Researcher: The target is a putative nucleic acid-binding protein from Chelatococcus, with this sequence: MTSPTKVYCDTNIFIAAMEMQGGLSDQAWQVLDAVDEGRLVAVTSELSLAEVLVKPLAARDRKLADSYEGLIASRSCFEVLAVERAVLVRAASLRADRPGLKLPDAIHVATALSGECRFFPTTDKRLAVPPPLTALDLGPHLLQKIVRGAP

The starting design is a 70-residue minibinder: QPEYTVEEARELLREGEFKGSDAPVKLMYLLDAARDDEELKAEIGKRFSFKQLREAQKMMDYREAVKKAQ

Predicted structure:
Amino acid sequence: MTSPTKVYCDTNIFIAAMEMQGGLSDQAWQVLDAVDEGRLVAVTSELSLAEVLVKPLAARDRKLADSYEGLIASRSCFEVLAVERAVLVRAASLRADRPGLKLPDAIHVATALSGECRFFPTTDKRLAVPPPLTALDLGPHLLQKIVRGAP
Amino acid sequence: QPEYTVEEARELLREGEFKGSDAPVKLMYLLDAARDDEELKAEIGKRFSFKQLREAQKMMDYREAVKKAQ
Repeated sequence: MTSPTKVYCDTNIFIAAMEMQGGLSDQAWQVLDAVDEGRLVAVTSELSLAEVLVKPLAARDRKLADSYEGLIASRSCFEVLAVERAVLVRAASLRADRPGLKLPDAIHVATALSGECRFFPTTDKRLAVPPPLTALDLGPHLLQKIVRGAP
Repeated sequence: QPEYTVEEARELLREGEFKGSDAPVKLMYLLDAARDDEELKAEIGKRFSFKQLREAQKMMDYREAVKKAQ
């Protein structure tokens, strides 16, 4: 029996799922449904919570804020990792090698490495991730690409 | 005026089952009860699927829209 593939979910997947309609939202929900069903393991960072809360708090949308706080909590097949010292050191190392990499992205990539993720869905075509991590376009056929990458 | 107090919400989490068609309704009430309790929100999230959380949010939005129409 093989372990399910690990995918890193950054802030964009959660926003697409909860606040958008159409293509990106559909792709995000295919991934989240697969996690619900135990077909994938997803990892995110506590940084994602800080990022998703800004808009609903500024708008005084307590219901959406409450939903994000419930959503970004560890559960079966879903791990929310702390931004610990080792992650920050690795993020700094990533940035040292990649001058254009912003600190939030470096923390997400470092967290994905810490969680031993295989895939990193992203909308940023310029995001360079180190091996063994593979960046995937957050777009059509995302789930199929993730599943095909499993042994 | 929450349907559950914080204590009632914690009791429901300890002993309740959340698999039936009424799970999103229960989740809606639990999230409302936990509005000011960060630890309880996290415990609620652990017990529900992403799909259930989405459905609860839709129900909260629907109820709010009906209130505004009145």

Where does it sit on the target?

Modeller: It covers a mostly helical site. Target M18, W29, L32, V35, L71 and F78 form a hydrophobic surface, while target R62, K63, D66 and E69 form a charged stretch. The binder's fourth helix runs across the hydrophobic surface toward target K63, and its second and third helices face the charges. Every structure and effect described here rests on a computed assessment of the interface, not on measurement. Each variant is compared with the reference, meaning the best design so far.

Researcher: What does K46A do, in the binder's third helix?

Modeller: Predicted affinity is about the same, so the starting design remains the reference. Lysine only grazes target S74 and R75, and alanine does likewise. Elsewhere, binder K41 loses its salt bridge to target D66, and binder L53 its contact with target G70. The long, charged side chain at position 46 appears to contribute little.

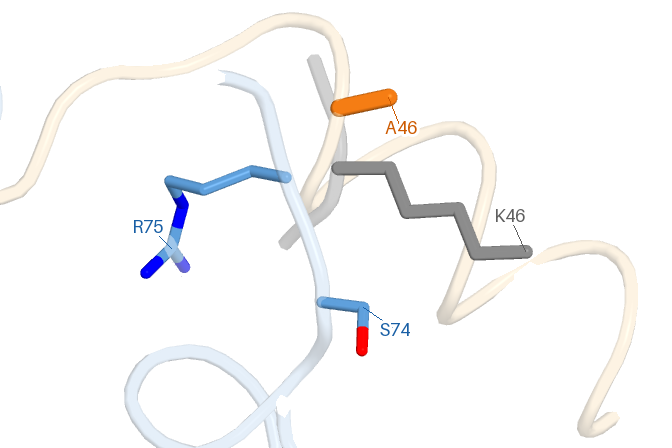
K46A beside target S74 and R75, with the old side chain in gray, the new one in orange and target residues in blue. In every panel, a dashed line is a polar contact in that particular model; the description keeps to bonds found in a majority of the models.

Researcher: What about R35K in the second helix, together with E38L in the third?

Modeller: Computed binding holds level, and neither mutation is kept. Binder R35 forms a salt bridge with target D66 and lies against target R62 despite their shared positive charge, whereas lysine just brushes R62. Binder E38 sits near the similarly negative target E69, and leucine removes that pairing while making little contact. A loss at one position may offset relief at the other, but this variant cannot separate them.

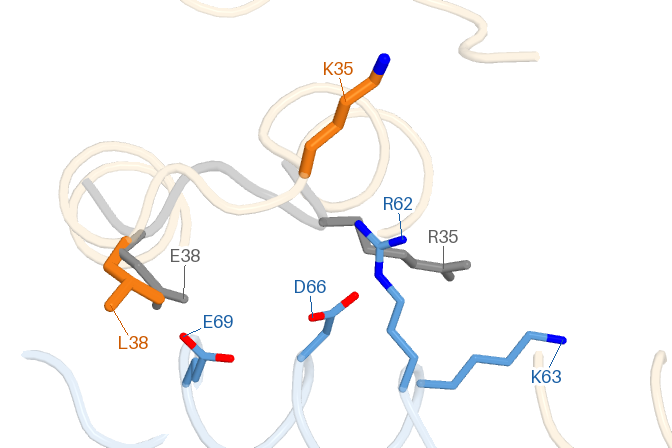
R35K and E38L with target R62, K63, D66 and E69.

Researcher: How does R35M fare by itself?

Modeller: It underperforms in silico, so arginine stays. Methionine is long and flexible but uncharged, and cannot replace the salt bridge to target D66. That is a plausible cause, though the variant's placement is too uncertain to show what methionine touches.

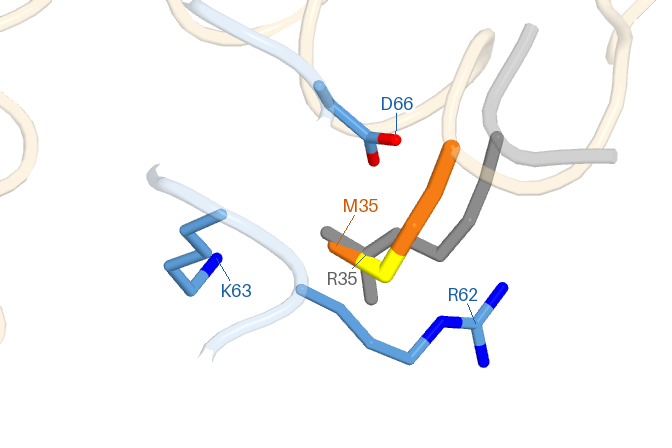
R35M with target R62, K63 and D66.

Researcher: What happens when K46R is paired with Q57H, in the fourth helix?

Modeller: Predicted affinity is higher, and both mutations enter the reference. Binder Q57 rests on target M18 and hydrogen-bonds to target S67. Histidine keeps both interactions and also packs against target K63 and L64, as suits a flat ring with polar nitrogens. Binder R46 remains as peripheral as the lysine it replaces. Meanwhile, target D66 loses its bridge to binder K41 and has the like-charged binder D32 nearby. The contacts point to histidine as the likelier contributor, but neither mutation is tested alone.

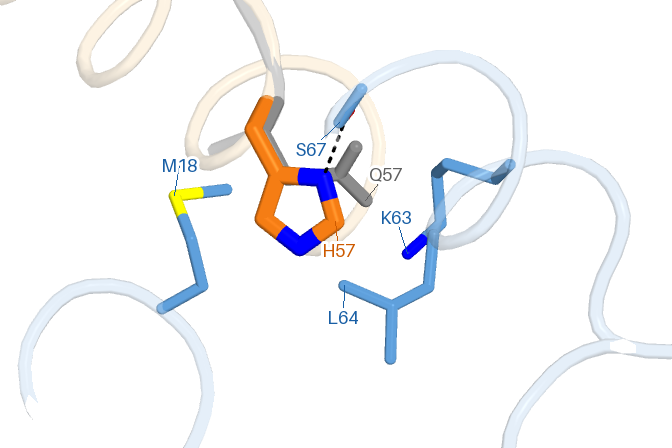
Q57H with target M18, K63, L64 and S67.

Researcher: And D61E, a turn further along that helix?

Modeller: There is no appreciable change in computed binding, and D61 is retained. The aspartate forms a salt bridge with target K63, while the longer glutamate finds no consistent partner. Since the bridge goes at no evident cost, it is probably a minor one, as salt bridges exposed to water often are.

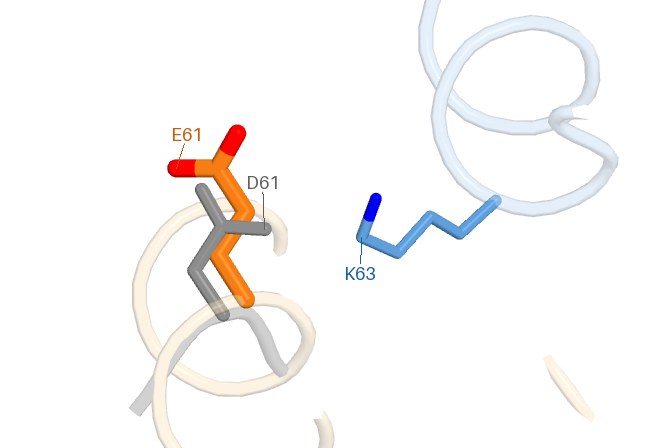
D61E with target K63.

Researcher: Suppose two charges in the third helix are reversed, with E38K and K41D.

Modeller: Computed binding goes down sharply, and both are discarded. In the reference, binder K41 packs against target E69 and forms a salt bridge with it, with binder E38 close by. Aspartate at 41 would put a negative charge near target E69 and D66, which lysine at 38 may be unable to compensate for. The variant has no reliable modelled position, however, and the blame cannot be assigned to either mutation.

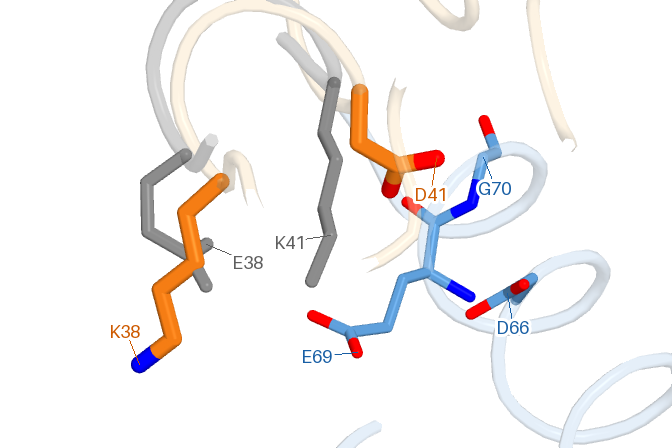
E38K and K41D, overlaid on the reference pose, with target D66, E69 and G70.

Researcher: What does an aromatic side chain do in R35Y?

Modeller: Predicted affinity is lower, so the reference stands. Tyrosine lies against target R62 and makes hydrogen bonds with it, including one involving backbone, but the bridge from position 35 to target D66 is gone. Binder K41 regains its own bridge to D66, and binder D32 no longer crowds that residue. These apparent gains seem not to make up for the arginine.

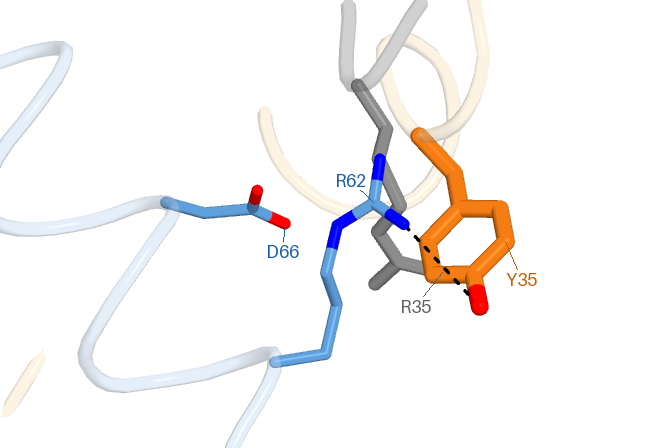
R35Y with target R62 and D66.

Researcher: How about F48L, in the loop before the fourth helix, with F50E near that helix's start?

Modeller: This variant underperforms in silico by a wide margin and is dropped. Binder F48 makes a backbone hydrogen bond with target R75, which leucine could in principle preserve. Binder F50 nestles among target W29, L32, V35, D36, L71, R75 and F78. Glutamate would bring a charge into that largely nonpolar pocket, next to the acidic D36. That is the likelier problem, although the mutations come together and the prediction settles on no trustworthy arrangement.

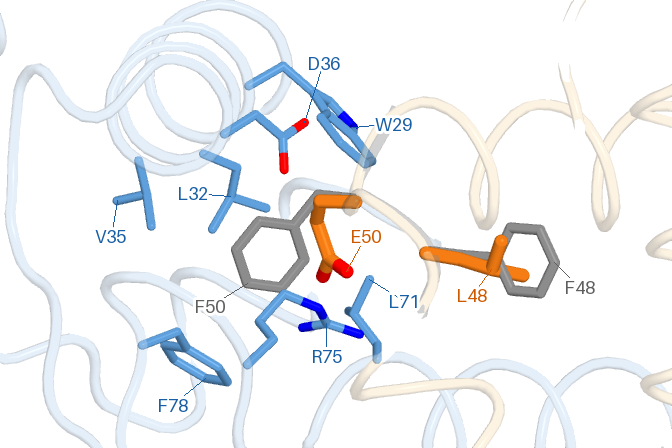
F48L and F50E, overlaid on the reference pose, with target W29, L32, V35, D36, L71, R75 and F78.

Researcher: What is the effect of R54V, also in the fourth helix?

Modeller: Computed binding goes up, and V54 joins R46 and H57 in the reference. Arginine packs only against target W29, whereas valine reaches target M18, W29 and L71. Other binder residues gain contacts too: F50 with target F14, K51 with target W29, and K58 through a hydrogen bond to the backbone of target A17. A compact, nonpolar side chain seems to let the helix settle more closely onto this hydrophobic surface.

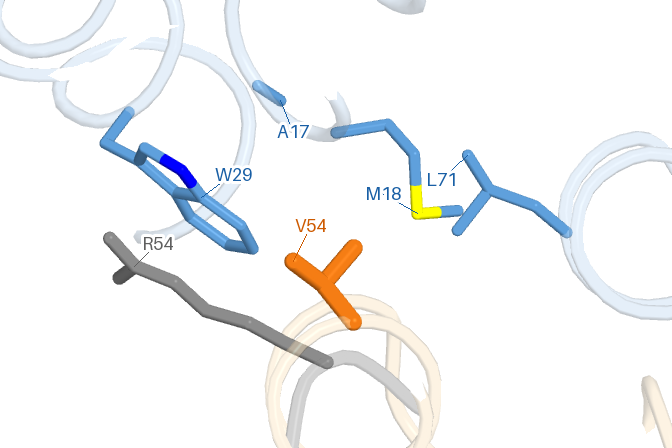
R54V with target A17, M18, W29 and L71.

Researcher: And E64D, toward the far end of that helix?

Modeller: Predicted affinity is essentially unchanged, so E64 stays. In this reference the glutamate leans on target K63, and aspartate forms a salt bridge with it instead. Nearby contacts reshuffle: binder D36 gains a bridge to target R62, for example, while binder R35 loses its bridge to target D66 but gains a backbone hydrogen bond with R62. Binder M28 also comes away from target K63. These exchanges may roughly cancel.

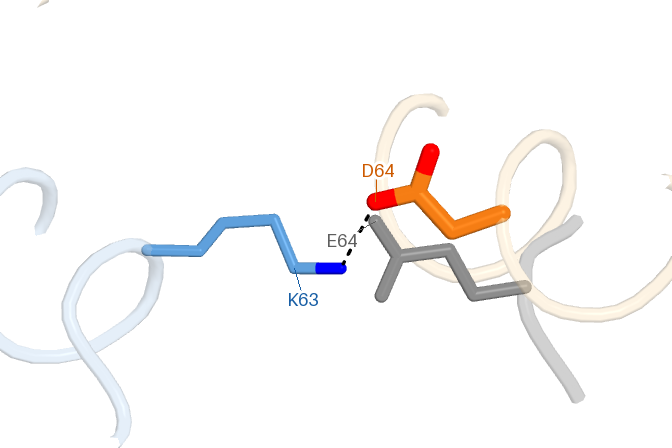
E64D with target K63.

Researcher: What does R35K do without E38L beside it?

Modeller: It underperforms the reference in silico and is not adopted. Lysine keeps the positive charge, but hardly reaches target D66 and gives up the packing against target R62. Arginine's broad, flat guanidinium group can stack on another arginine while pairing with a carboxylate, so shape may matter as well as charge. The earlier neutral result could reflect compensation by E38L, though the reference has also changed since then.

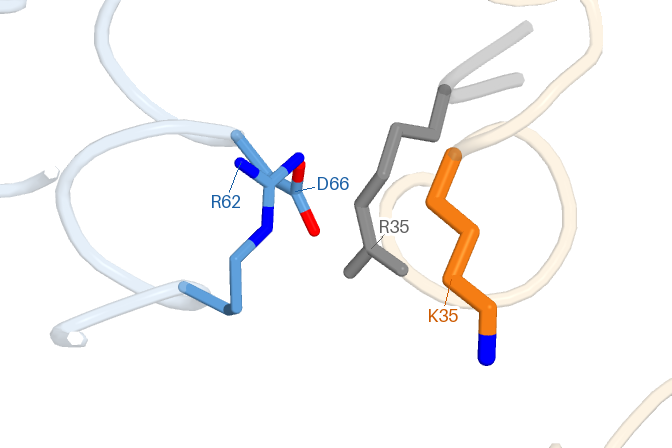
R35K with target R62 and D66.

Researcher: What comes of L53I, a swap between isomers in the fourth helix?

Modeller: It outperforms in silico and becomes the reference. Leucine contacts target L71, while isoleucine contacts both G70 and L71. Glycine has no side chain, and isoleucine, which branches closer to the backbone, may fit better against the shallow surface it leaves. Binder F50 loses its contact with target F14, so that contact appears dispensable.

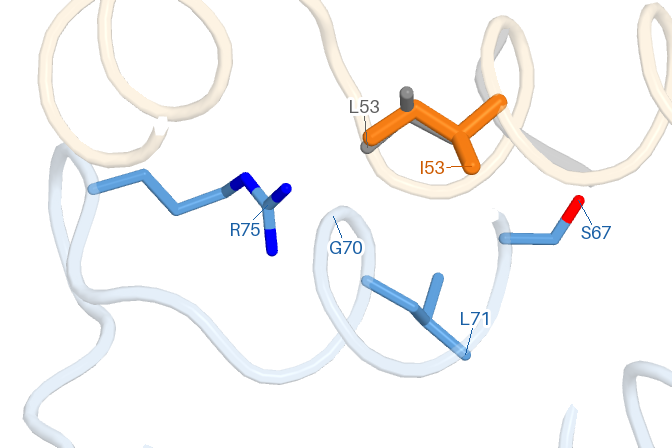
L53I with target S67, G70, L71 and R75.

Researcher: How does H57L compare?

Modeller: Predicted affinity is much lower, and histidine is kept. Binder H57 fits among target M18, K63, L64 and S67 and hydrogen-bonds to the serine. Both glutamine and histidine make that bond, but a leucine side chain cannot. This suggests the position needs a polar group as well as bulk, though the leucine variant cannot be placed well enough to confirm it.

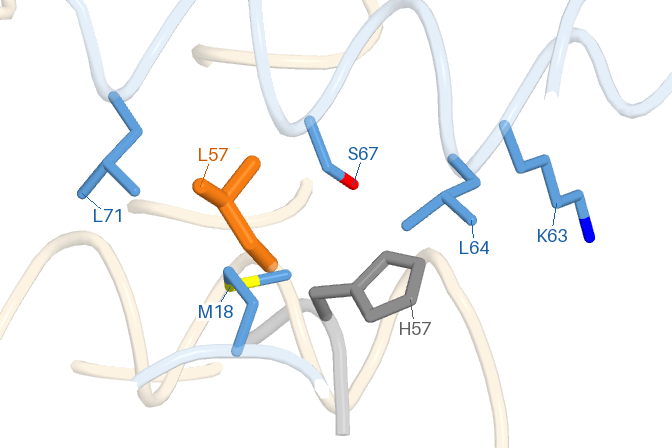
H57L with target M18, K63, L64, S67 and L71.

Researcher: What about a small side chain in the second helix, with R35A?

Modeller: Computed binding goes down, leaving the reference as it is. Alanine still touches target R62 but offers nothing to target D66. As with tyrosine, contact with R62 appears insufficient to stand in for everything arginine does.

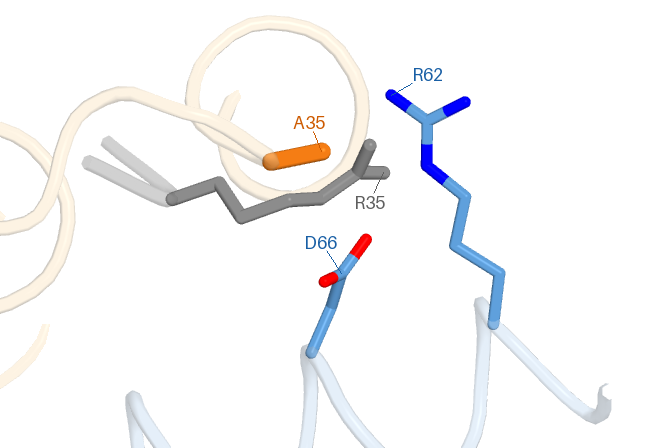
R35A with target R62 and D66.

Researcher: And R35D combined with F50P?

Modeller: The pair heavily underperforms in silico, and neither is carried forward. Aspartate would face target D66 with a like charge where arginine makes a salt bridge. Proline would take the large aromatic ring out of the pocket around target W29, L32 and F78, and would constrain the backbone. Either could be harmful, and with no dependable pose or single-mutation counterpart, their shares are unknown.

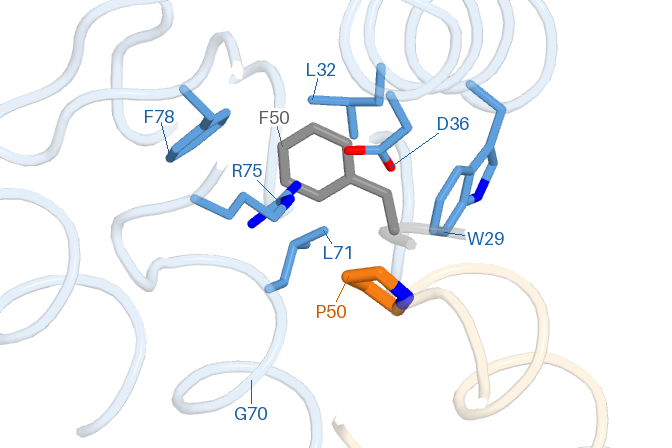
F50P with target W29, L32, D36, G70, L71, R75 and F78.

Researcher: What does M28S do, in the second helix?

Modeller: Predicted affinity is lower, so methionine remains. It lies against target K63, whose long hydrocarbon stem can support nonpolar packing, while the short serine makes no lasting target contact. Salt bridges appear from binder D36 to target R62 and from binder K41 to target D66, without rescuing the variant. Lost packing may contribute, but the same contact vanishes harmlessly with E64D, so the contacts do not fully explain this result.

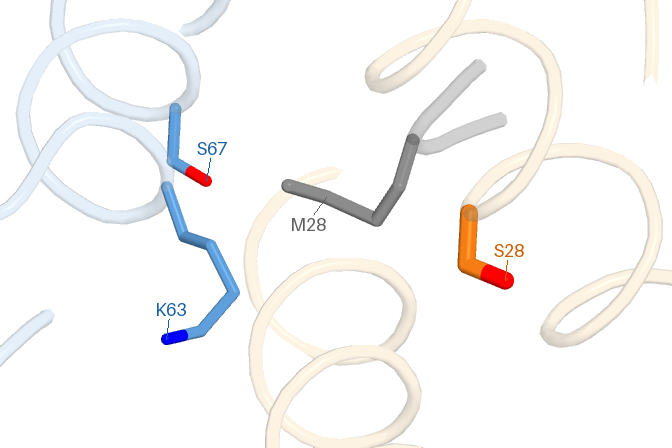
M28S with target K63 and S67.

Researcher: Which design comes out best overall?

Modeller: The one carrying K46R, L53I, R54V and Q57H. Its predicted affinity is far higher than the starting design's, and its interface is modelled with moderate confidence. Its sequence is: QPEYTVEEARELLREGEFKGSDAPVKLMYLLDAARDDEELKAEIGRRFSFKQIVEAHKMMDYREAVKKAQ

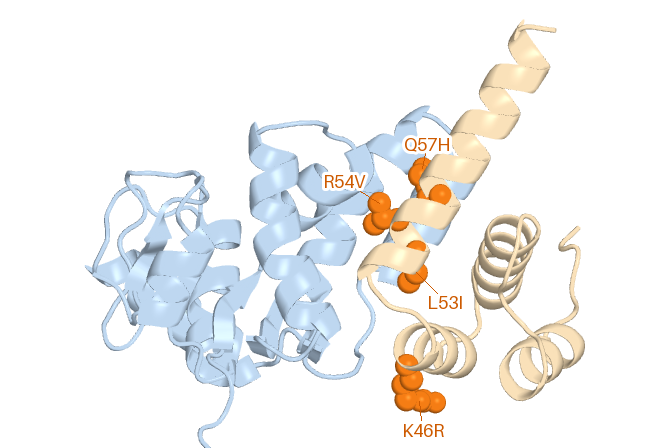
The whole final complex, with the target in pale blue, the binder in pale orange and the side chains that differ from the start as orange spheres.

Researcher: So what does this target want from a binder?

Modeller: The predictions favor a helix that fits closely onto the hydrophobic surface. On the binder, that means an aromatic F50 in the pocket around target W29, L32 and F78, a branched I53 over target G70 and L71, and a compact, nonpolar V54 against target M18, W29 and L71. At position 57 they favor histidine, which combines packing with a hydrogen bond to target S67.

Along the charged stretch, they favor binder R35 against target R62 and D66, and binder M28 beside target K63. Binder K41 pairs with target E69, though its contribution is never isolated. Binder positions 46, 61 and 64 tolerate the substitutions tried.

The predictions argue against replacing R35, even with lysine, shrinking M28 to serine, or putting leucine at 57. On the evidence of paired mutations, they also disfavor reversing the charges at 38 and 41 together, and placing an acid or a proline at 50.